The site on this target, a response regulator transcription factor from Tautonia (possibly just one domain of it), posed a mixed chemical problem. A binder had to cover helical leucines and a loop tryptophan while accommodating the acidic and basic side chains among them.

Target sequence: MFPHLLLAESDPSLRSILADYFASLGFQVETANDGLDCLDRLRSSQPEVIVIDADLAWGGGDGVLSLIHERQSQVPQAVIAIGTESPERLADRLGLSPQVCLSKPVHPSSLVIRIATQLFTTNLQTANMPAFR

Starting nanobody (VHH): QVQLQESGGGLVQAGGSLRLSCTASGRTGRLYVMGWFRQAPGKDREFVAAIRWDDGSTDNAGSVKGRFTISRDNAKNTVYLQMNSLKPEDTAVYYCAAVSIDEDDESEWYTYWGQGTQVTVSS

This is the structural model for those sequences.
């Protein structure tokens, strides 16, 4: 019943911890180690949720988000970004709302809350993606 | 439809240098990111360095920062990897990879891989 989630995170320890957490909650989790893998999976599996690190290797998380936003293609229903910058700086860099950006270190439960909030909001407003400004 | 051709690999002593190149040919569309991954025997594929085609910005893996430099020649659809201060741990097959936006359907993108070039660093 839980949606398909793509986790794009280059740090193998953080990727493993988050992937295991989301899987334990019932998400169908896919992982991407870098922007190239991330773009490939976005095209092939079309996940409902993406959790993406702004500092993703290979073009950055901003590169991934810029491409899918510019093309309006394969954009997940929920977009959550993480990074080392403040939520406001992440939002400016990524073209997102600060409300879907989290500074590291992140608690996995905070990510789940943001995912749930965005999926509820997105389902009511499918034509408007609140994560993109 | 896009072919990536790597060159420049070889055998070098520790502390030495090599320069890899990778040229994209065929129906390249609009290149978005090009760069390098590597894979040592028995290990997972590892990101090395990438350059964005739109603004020339680069990123490098922490393990090669300060030693490897990625650059490009837009007119030739070519990316270069200058590898300095090589260590035995840099021994791997180096793969060029690229993402391009499709010529005919700009909502589509594709990933491409080269066949790899061996770099061997002897102690």
């Amino acid at each position: 019943m839980f949606p398909h989630l793509l986790l794009a995170e280059s740090d193998p320890s953080l990727r493993s911890i988050l992937a295991d957490y989301f899987a334990s909650l019932g998400f169908q989790v896919e992982t991407a180690n870098d922007g190239l893998d991330c773009l490939d999976r976005l095209r092939s599996s079309q996940p409902e949720v993406i959790v993406i690190d702004a500092d993703l290797a290979w073009g950055g998380g901003d590169g991934v988000l810029s491409l899918i936003h510019e093309r309006q293609s394969q954009v997940p229903q929920a977009v959550i970004a993480i990074g080392t910058e403040s939520p406001e700086r992440l939002a400016d860099r990524l073209g997102l709302s600060p409300q879907v950006c989290l500074s590291k270190p992140v608690h996995p439960s905070s990510l789940v809350i943001r995912i749930a909030t965005q999926l509820f909001t997105t389902n009511l407003q499918t034509a408007n993606m609140p994560a993109f400004r | 439809q896009v072919q990536l051709q790597e060159s420049g690999g070889g055998l070098v002593q520790a502390g030495g240098s090599l320069r890899l190149s990778c040229t994209a040919s065929g129906r390249t569309g609009r290149l978005y990111v090009m760069g390098w991954f590597r894979q040592a025997p028995g290990k997972d594929r590892e990101f090395v360095a990438a350059i964005r085609w739109d603004d020339g910005s680069t990123d490098n893996a922490g393990s090669v920062k300060g030693r490897f430099t990625i650059s490009r020649d837009n007119a030739k659809n070519t990316v270069y990897l200058q590898m300095n201060s090589l260590k035995p741990e840099d021994t791997a097959v180096y793969y060029c990879a690229a993402v391009s936006i499709d010529e005919d359907d700009e909502s589509e993108w594709y990933t491409y891989w080269g066949q790899g070039t061996q770099v061997t660093v002897s102690s």

All structures, gains, losses and neutral effects here were computed, not measured. Numbering is sequential along each chain, not by an antibody scheme. Each mutant was built on and compared with the best design so far, called the reference.

## Mutant 1: position 35

The edit was glycine 35 to leucine, in CDR1, where the glycine only grazed target Trp58. With this edit, predicted affinity stayed about where it was, and the starting design remained the reference. Leucine lay against target Leu36 and Trp58, but binder Phe37 lost Trp58, so the new packing may only have replaced the old.

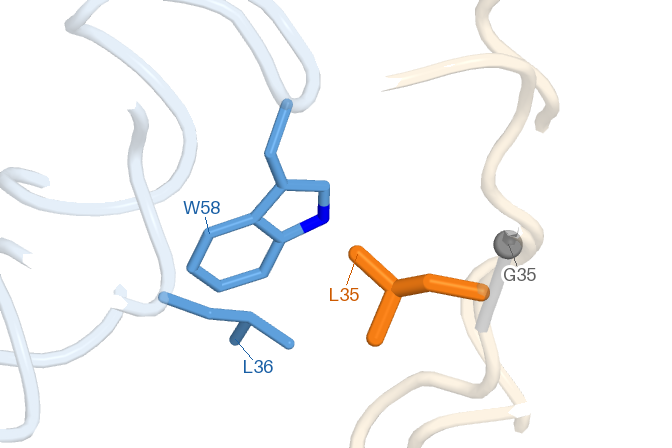
Glycine 35 to leucine beside target Leu36 and Trp58, with the old side chain gray, the new one orange and target residues blue. Dashes in these pictures mark polar contacts in a single prediction; some don't hold up in repeat predictions, and the text doesn't count them.

## Mutant 2: positions 106 and 111

Two CDR3 edits came together: glutamate 106 to proline and threonine 111 to serine. The glutamate's backbone had hydrogen-bonded to target Arg71, and the threonine had rested on target Leu36. The predicted outlook was strongly positive, and this became the reference. Ser111 kept Leu36 and added a hydrogen bond to target Asp40, while Pro106 only brushed Arg71. The new bond or a proline-stiffened loop could have helped, but neither edit was tested alone.

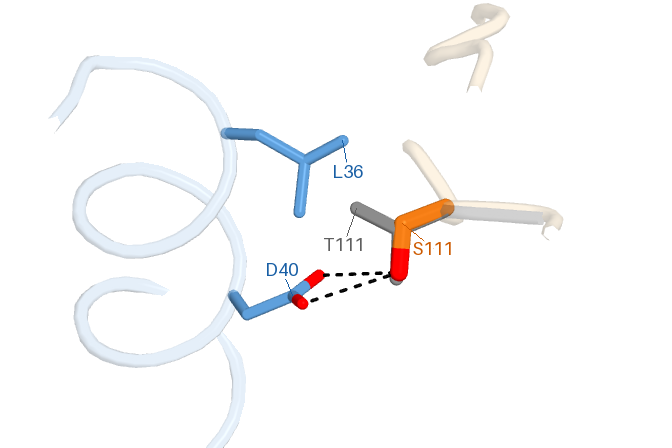
Threonine 111 to serine, with target Leu36 and Asp40.

## Mutant 3: positions 99 and 102

The CDR3 edits were valine 99 to threonine and aspartate 102 to serine. Valine had touched target Leu36, Leu39 and Trp58; aspartate had no lasting contact. The models indicated a probable gain in affinity, and both edits were carried forward. Thr99 hydrogen-bonded to Trp58, binder Ala97 settled against that ring, and Ser102 stayed free of the target. A hydroxyl on a valine-sized side chain plausibly suited the tryptophan, though removing the aspartate's charge may also have mattered.

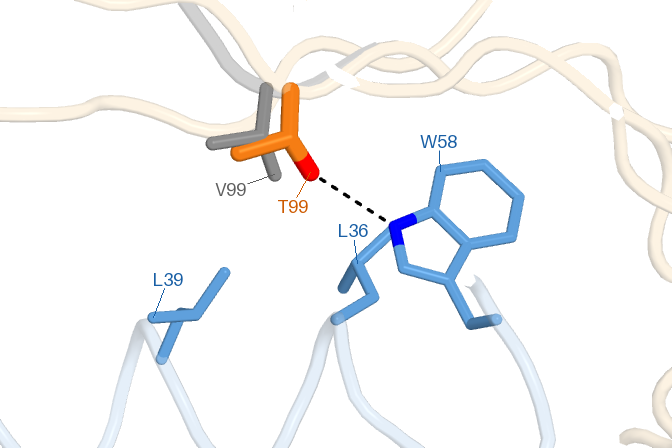
Valine 99 to threonine, with target Leu36, Leu39 and Trp58.

## Mutant 4: positions 30 and 99

This mutant combined arginine 30 to asparagine with threonine 99 to tryptophan. The arginine had formed a salt bridge with target Glu70, close to the like-charged Arg71, and the threonine had bonded to target Trp58. The pair sharply lowered predicted affinity and was dropped. No reliable pose emerged, so new contacts could not be read. Crowding by the bulky tryptophan was a plausible but unisolated cause.

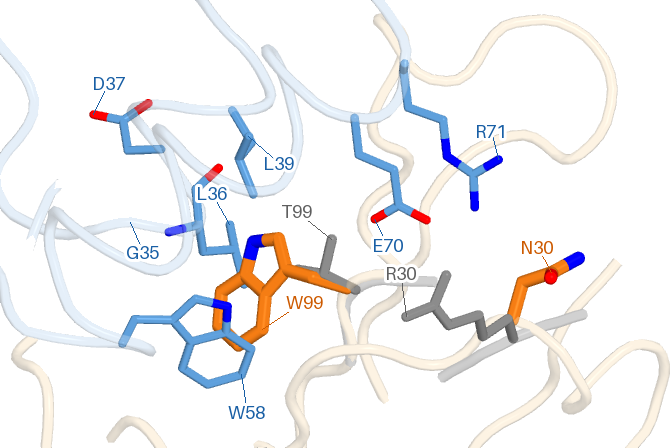
Threonine 99 to tryptophan and arginine 30 to asparagine, overlaid on the reference pose near target Leu36, Trp58, Glu70 and Arg71.

## Mutant 5: positions 97 and 98

At the base of CDR3, the edits were alanine 97 to leucine and alanine 98 to proline. The first alanine had lain against target Trp58, and the second had just reached it. The pair was predicted to weaken binding greatly and was discarded. The complex could not be modelled with confidence. Leucine may have crowded Trp58, or proline may have distorted the binder's strand.

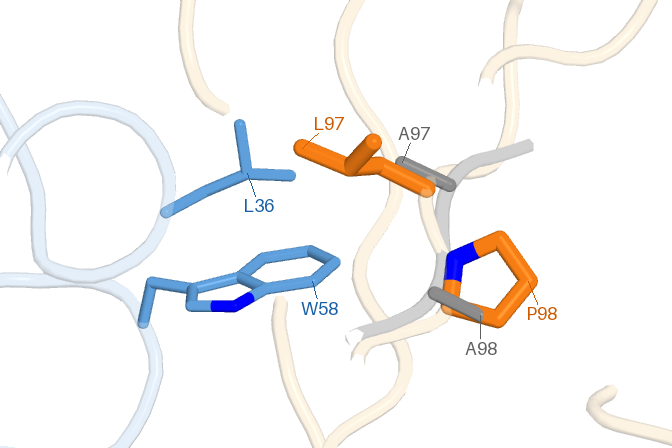
Alanine 97 to leucine and alanine 98 to proline, overlaid on the reference pose beside target Leu36 and Trp58.

## Mutant 6: positions 52 and 98

Arginine 52 to tyrosine, in CDR2, accompanied alanine 98 to histidine. The arginine had formed a salt bridge with target Asp62 and both touched and hydrogen-bonded to target Gly59; the alanine had skimmed target Trp58. With these edits, predicted affinity fell steeply, and the reference stood. Tyr52 kept the Gly59 contacts but not the salt bridge, His98 stayed marginal, and binder Tyr32 lost target Leu39 and Val64. The missing charge was one suspect, histidine's bulk another.

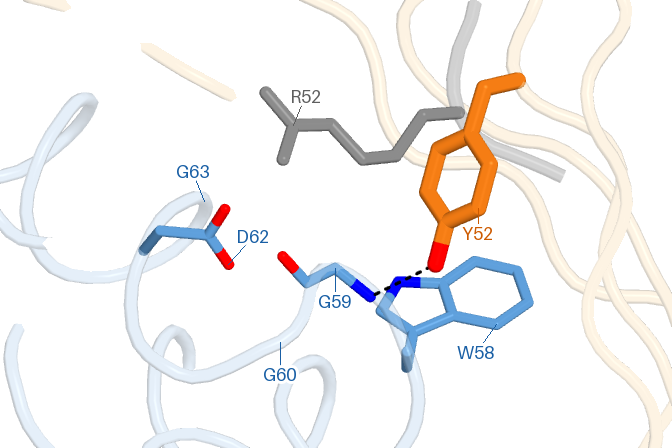
Arginine 52 to tyrosine, with target Trp58, Gly59 and Asp62.

## Mutant 7: positions 52 and 101

Arginine 52 to glutamine, at the partner of target Gly59 and Asp62, came with isoleucine 101 to leucine. The isoleucine had rested on target Leu67 and Arg71. The computed outlook was strongly negative, and neither edit was kept. Gln52 held Gly59 without the salt bridge, and Leu101 touched only Leu67. This again suggested that hydrogen bonding could not replace the charge, although the second edit clouded the comparison.

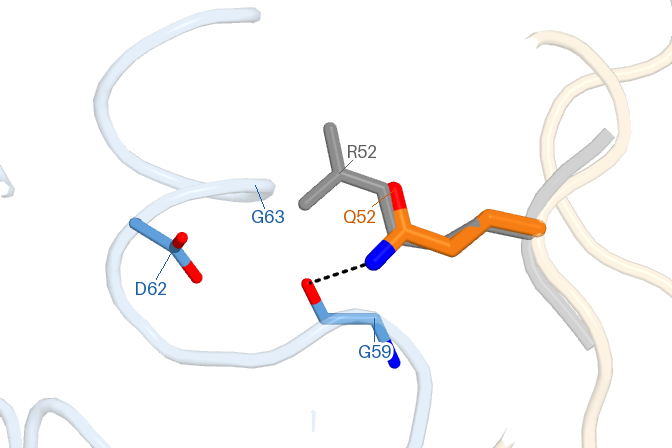
Arginine 52 to glutamine, with target Gly59, Asp62 and Gly63.

## Mutant 8: position 52

Arginine 52 to serine was a lone edit to the residue contacting target Gly59 and Asp62. The models pointed to a large loss in affinity, so the reference was unchanged. They gave no dependable pose. This isolated the arginine's importance, and all three replacements fitted a need for a long, positive side chain reaching Asp62.

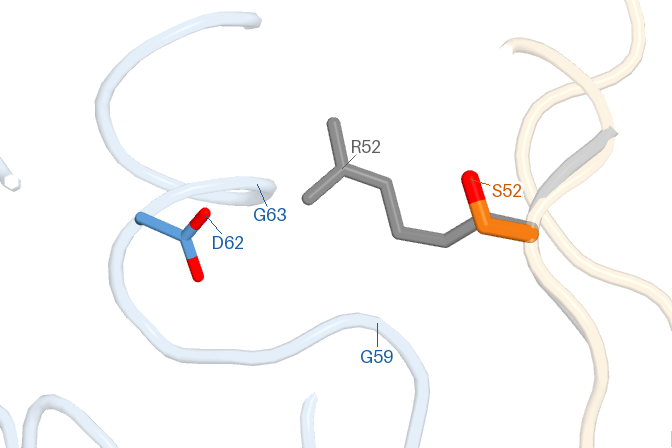
Arginine 52 to serine, overlaid on the reference pose near target Gly59, Asp62 and Gly63.

## Mutant 9: position 111

The edit was serine 111 to asparagine, where serine had touched target Leu36 and hydrogen-bonded to Asp40. It lowered predicted affinity and was not kept. Asparagine retained those contacts and added a bond to the Leu36 backbone, but binder Asp59 lost its bond to the target's Trp58 backbone. The larger amide may have shifted the binder slightly.

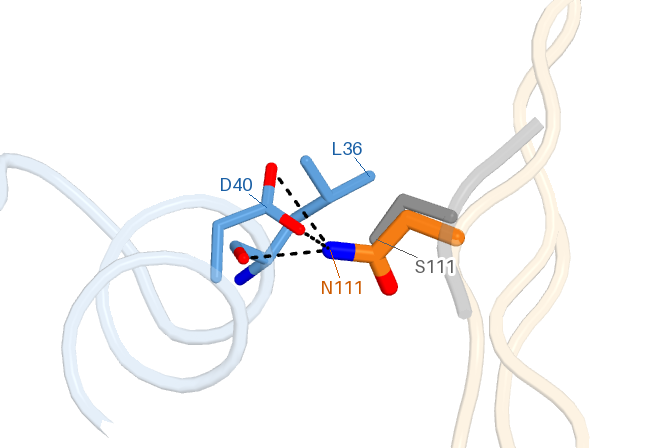
Serine 111 to asparagine, with target Leu36 and Asp40.

## Mutant 10: position 57

Serine 57 to arginine changed a CDR2 residue with no persistent target contact. It was predicted to strengthen binding, and this mutant became the reference. Arg57 joined binder Arg52 in a salt bridge to target Asp62, while binder Tyr32 lost a bond to the target's Gly63 backbone. Extra positive charge beside the aspartate was the likely benefit.

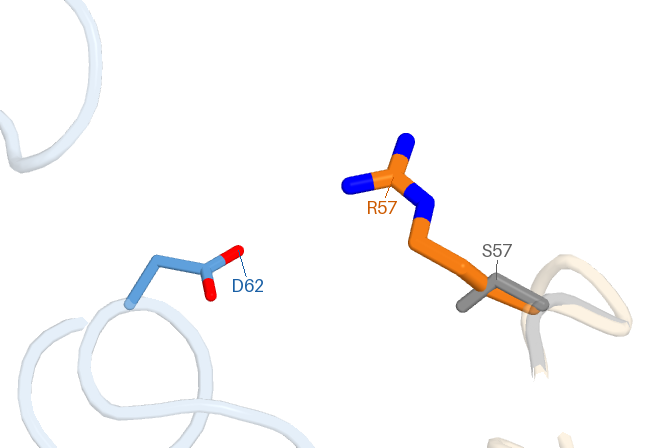
Serine 57 to arginine, with target Asp62.

## Mutant 11: positions 30 and 101

Arginine 30 to aspartate was paired with isoleucine 101 to leucine. The arginine had sat by target Glu70 and Arg71, and the isoleucine against target Leu67 and Arg71. With these edits, modelled affinity hardly moved, and the reference stayed. Asp30 made no lasting contact, and Leu101 kept only Leu67. Losing the Glu70 salt bridge may have been offset by relieving repulsion from Arg71. Leucine's tolerance here also pointed to the arginine edit as the cost in mutant 7.

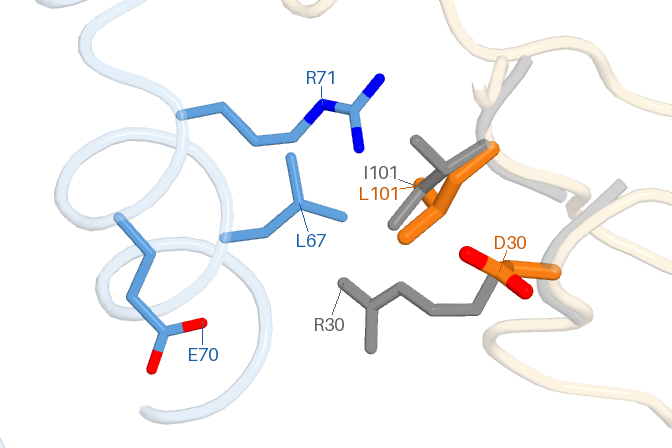
Isoleucine 101 to leucine and arginine 30 to aspartate, with target Leu67, Glu70 and Arg71.

## Mutant 12: positions 99 and 101

The edits were threonine 99 to alanine and isoleucine 101 to valine, at residues bonding to target Trp58 and covering target Leu67 and Arg71, respectively. The predicted outlook was negative, and both were dropped. Ala99 touched Trp58 without a hydrogen bond, binder Ala97 lost that ring, and Val101 no longer reached Leu67. Either shortened side chain could have been responsible.

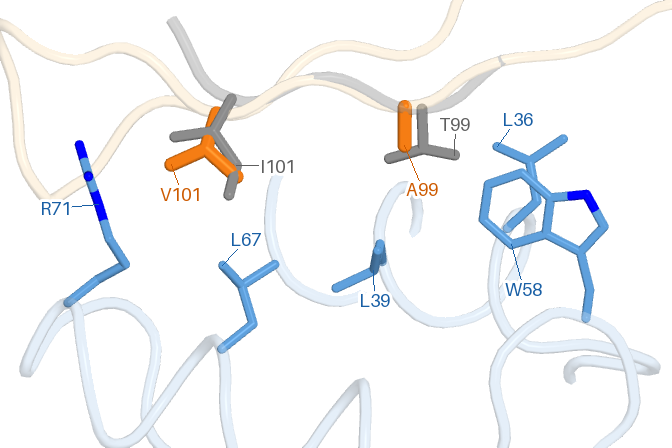
Threonine 99 to alanine and isoleucine 101 to valine, with target Trp58, Leu67 and Arg71.

## Mutant 13: position 110

Tyrosine 110 to histidine altered a CDR3 ring lying against target Arg43. The models suggested no real difference in affinity, and tyrosine was retained. Histidine made only glancing contact with Arg43, implying that this packing contributed little.

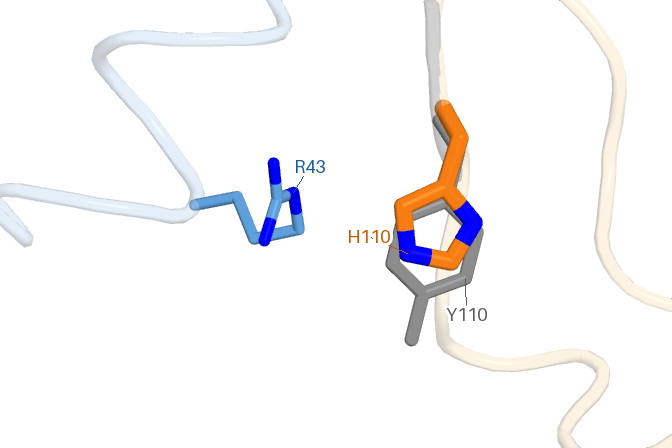
Tyrosine 110 to histidine, with target Arg43.

## Mutant 14: positions 97 and 107

Alanine 97 to serine came with serine 107 to aspartate. The alanine had touched target Trp58, and the serine's backbone had hydrogen-bonded to target Gln74. The pair left predicted affinity essentially unchanged and was not adopted. Ser97 still met Trp58, perhaps because it was small. Asp107 added packing and a backbone bond with target Ser73, but binder Pro106 lost its packing against target Arg71, possibly an even trade.

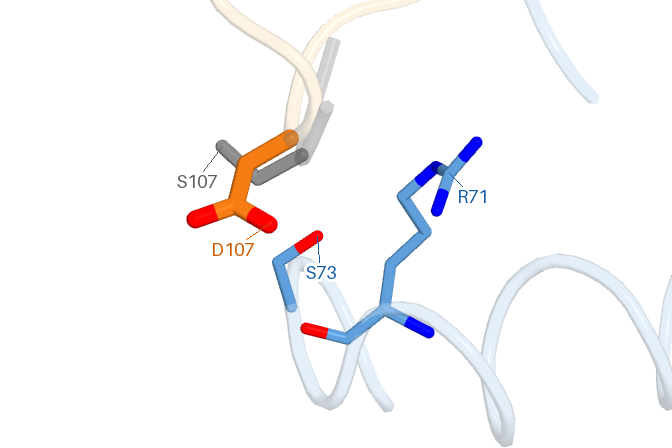
Serine 107 to aspartate, with target Arg71 and Ser73.

## Mutant 15: positions 35 and 109

Glycine 35 to lysine accompanied tryptophan 109 to tyrosine. The glycine had grazed target Trp58. The tryptophan had nestled among target Leu39, Leu67, Ile68, Arg71 and Gln74, with hydrogen bonds to Leu39 and Arg43. The pair was predicted to weaken binding severely and was rejected, with no trustworthy pose to inspect. Tyrosine may have underfilled the pocket, or lysine may have buried a charge where leucine had been tolerated.

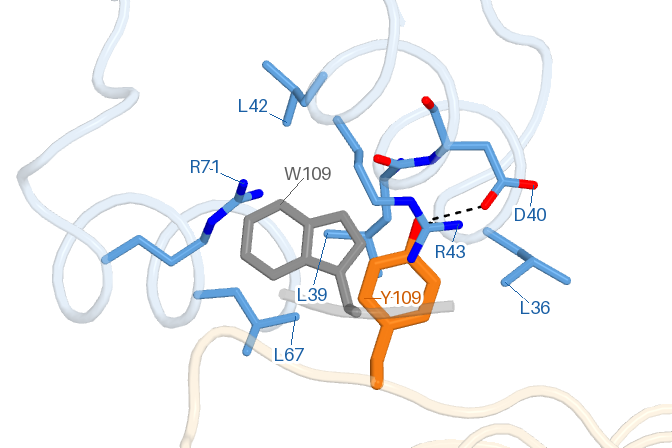
Tryptophan 109 to tyrosine, overlaid on the reference pose near target Leu39, Arg43, Leu67 and Arg71.

## What the predictions favored

The best design was mutant 10, carrying Arg57, Thr99, Ser102, Pro106 and Ser111. Its interface was modelled confidently, and its predicted binding was far better than the start's.

Final sequence: QVQLQESGGGLVQAGGSLRLSCTASGRTGRLYVMGWFRQAPGKDREFVAAIRWDDGRTDNAGSVKGRFTISRDNAKNTVYLQMNSLKPEDTAVYYCAATSISEDDPSEWYSYWGQGTQVTVSS

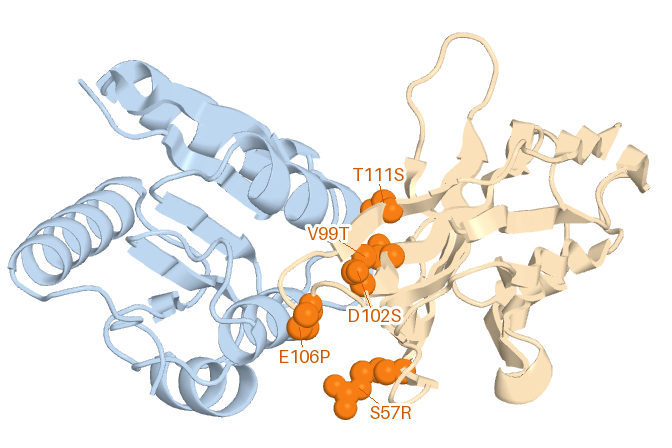
The final complex, with the target pale blue, the binder pale orange and side chains that differ from the start as orange spheres.

The clearest predicted preference was for positive charge at target Asp62, supplied by arginines at binder positions 52 and 57. Target Trp58 was enclosed by binder Val33, Phe37, Phe47 and Ala50, with a small residue at 97 and a hydrogen-bonding threonine at 99. On the helices, the favored design placed binder Trp109 among target Leu39, Leu67 and Ile68, isoleucine or leucine at 101 against Leu67, and a small serine at 111 beside Asp40. Several of these preferences rested on paired edits or contacts alone. Binder positions 30, 107 and 110 appeared more forgiving.

The predictions argued against replacing binder Arg52 or putting asparagine at 111. Less directly, they disfavored bulk or proline at 97 to 99, trimming 99 and 101 together, and combining lysine at 35 with a smaller ring at 109.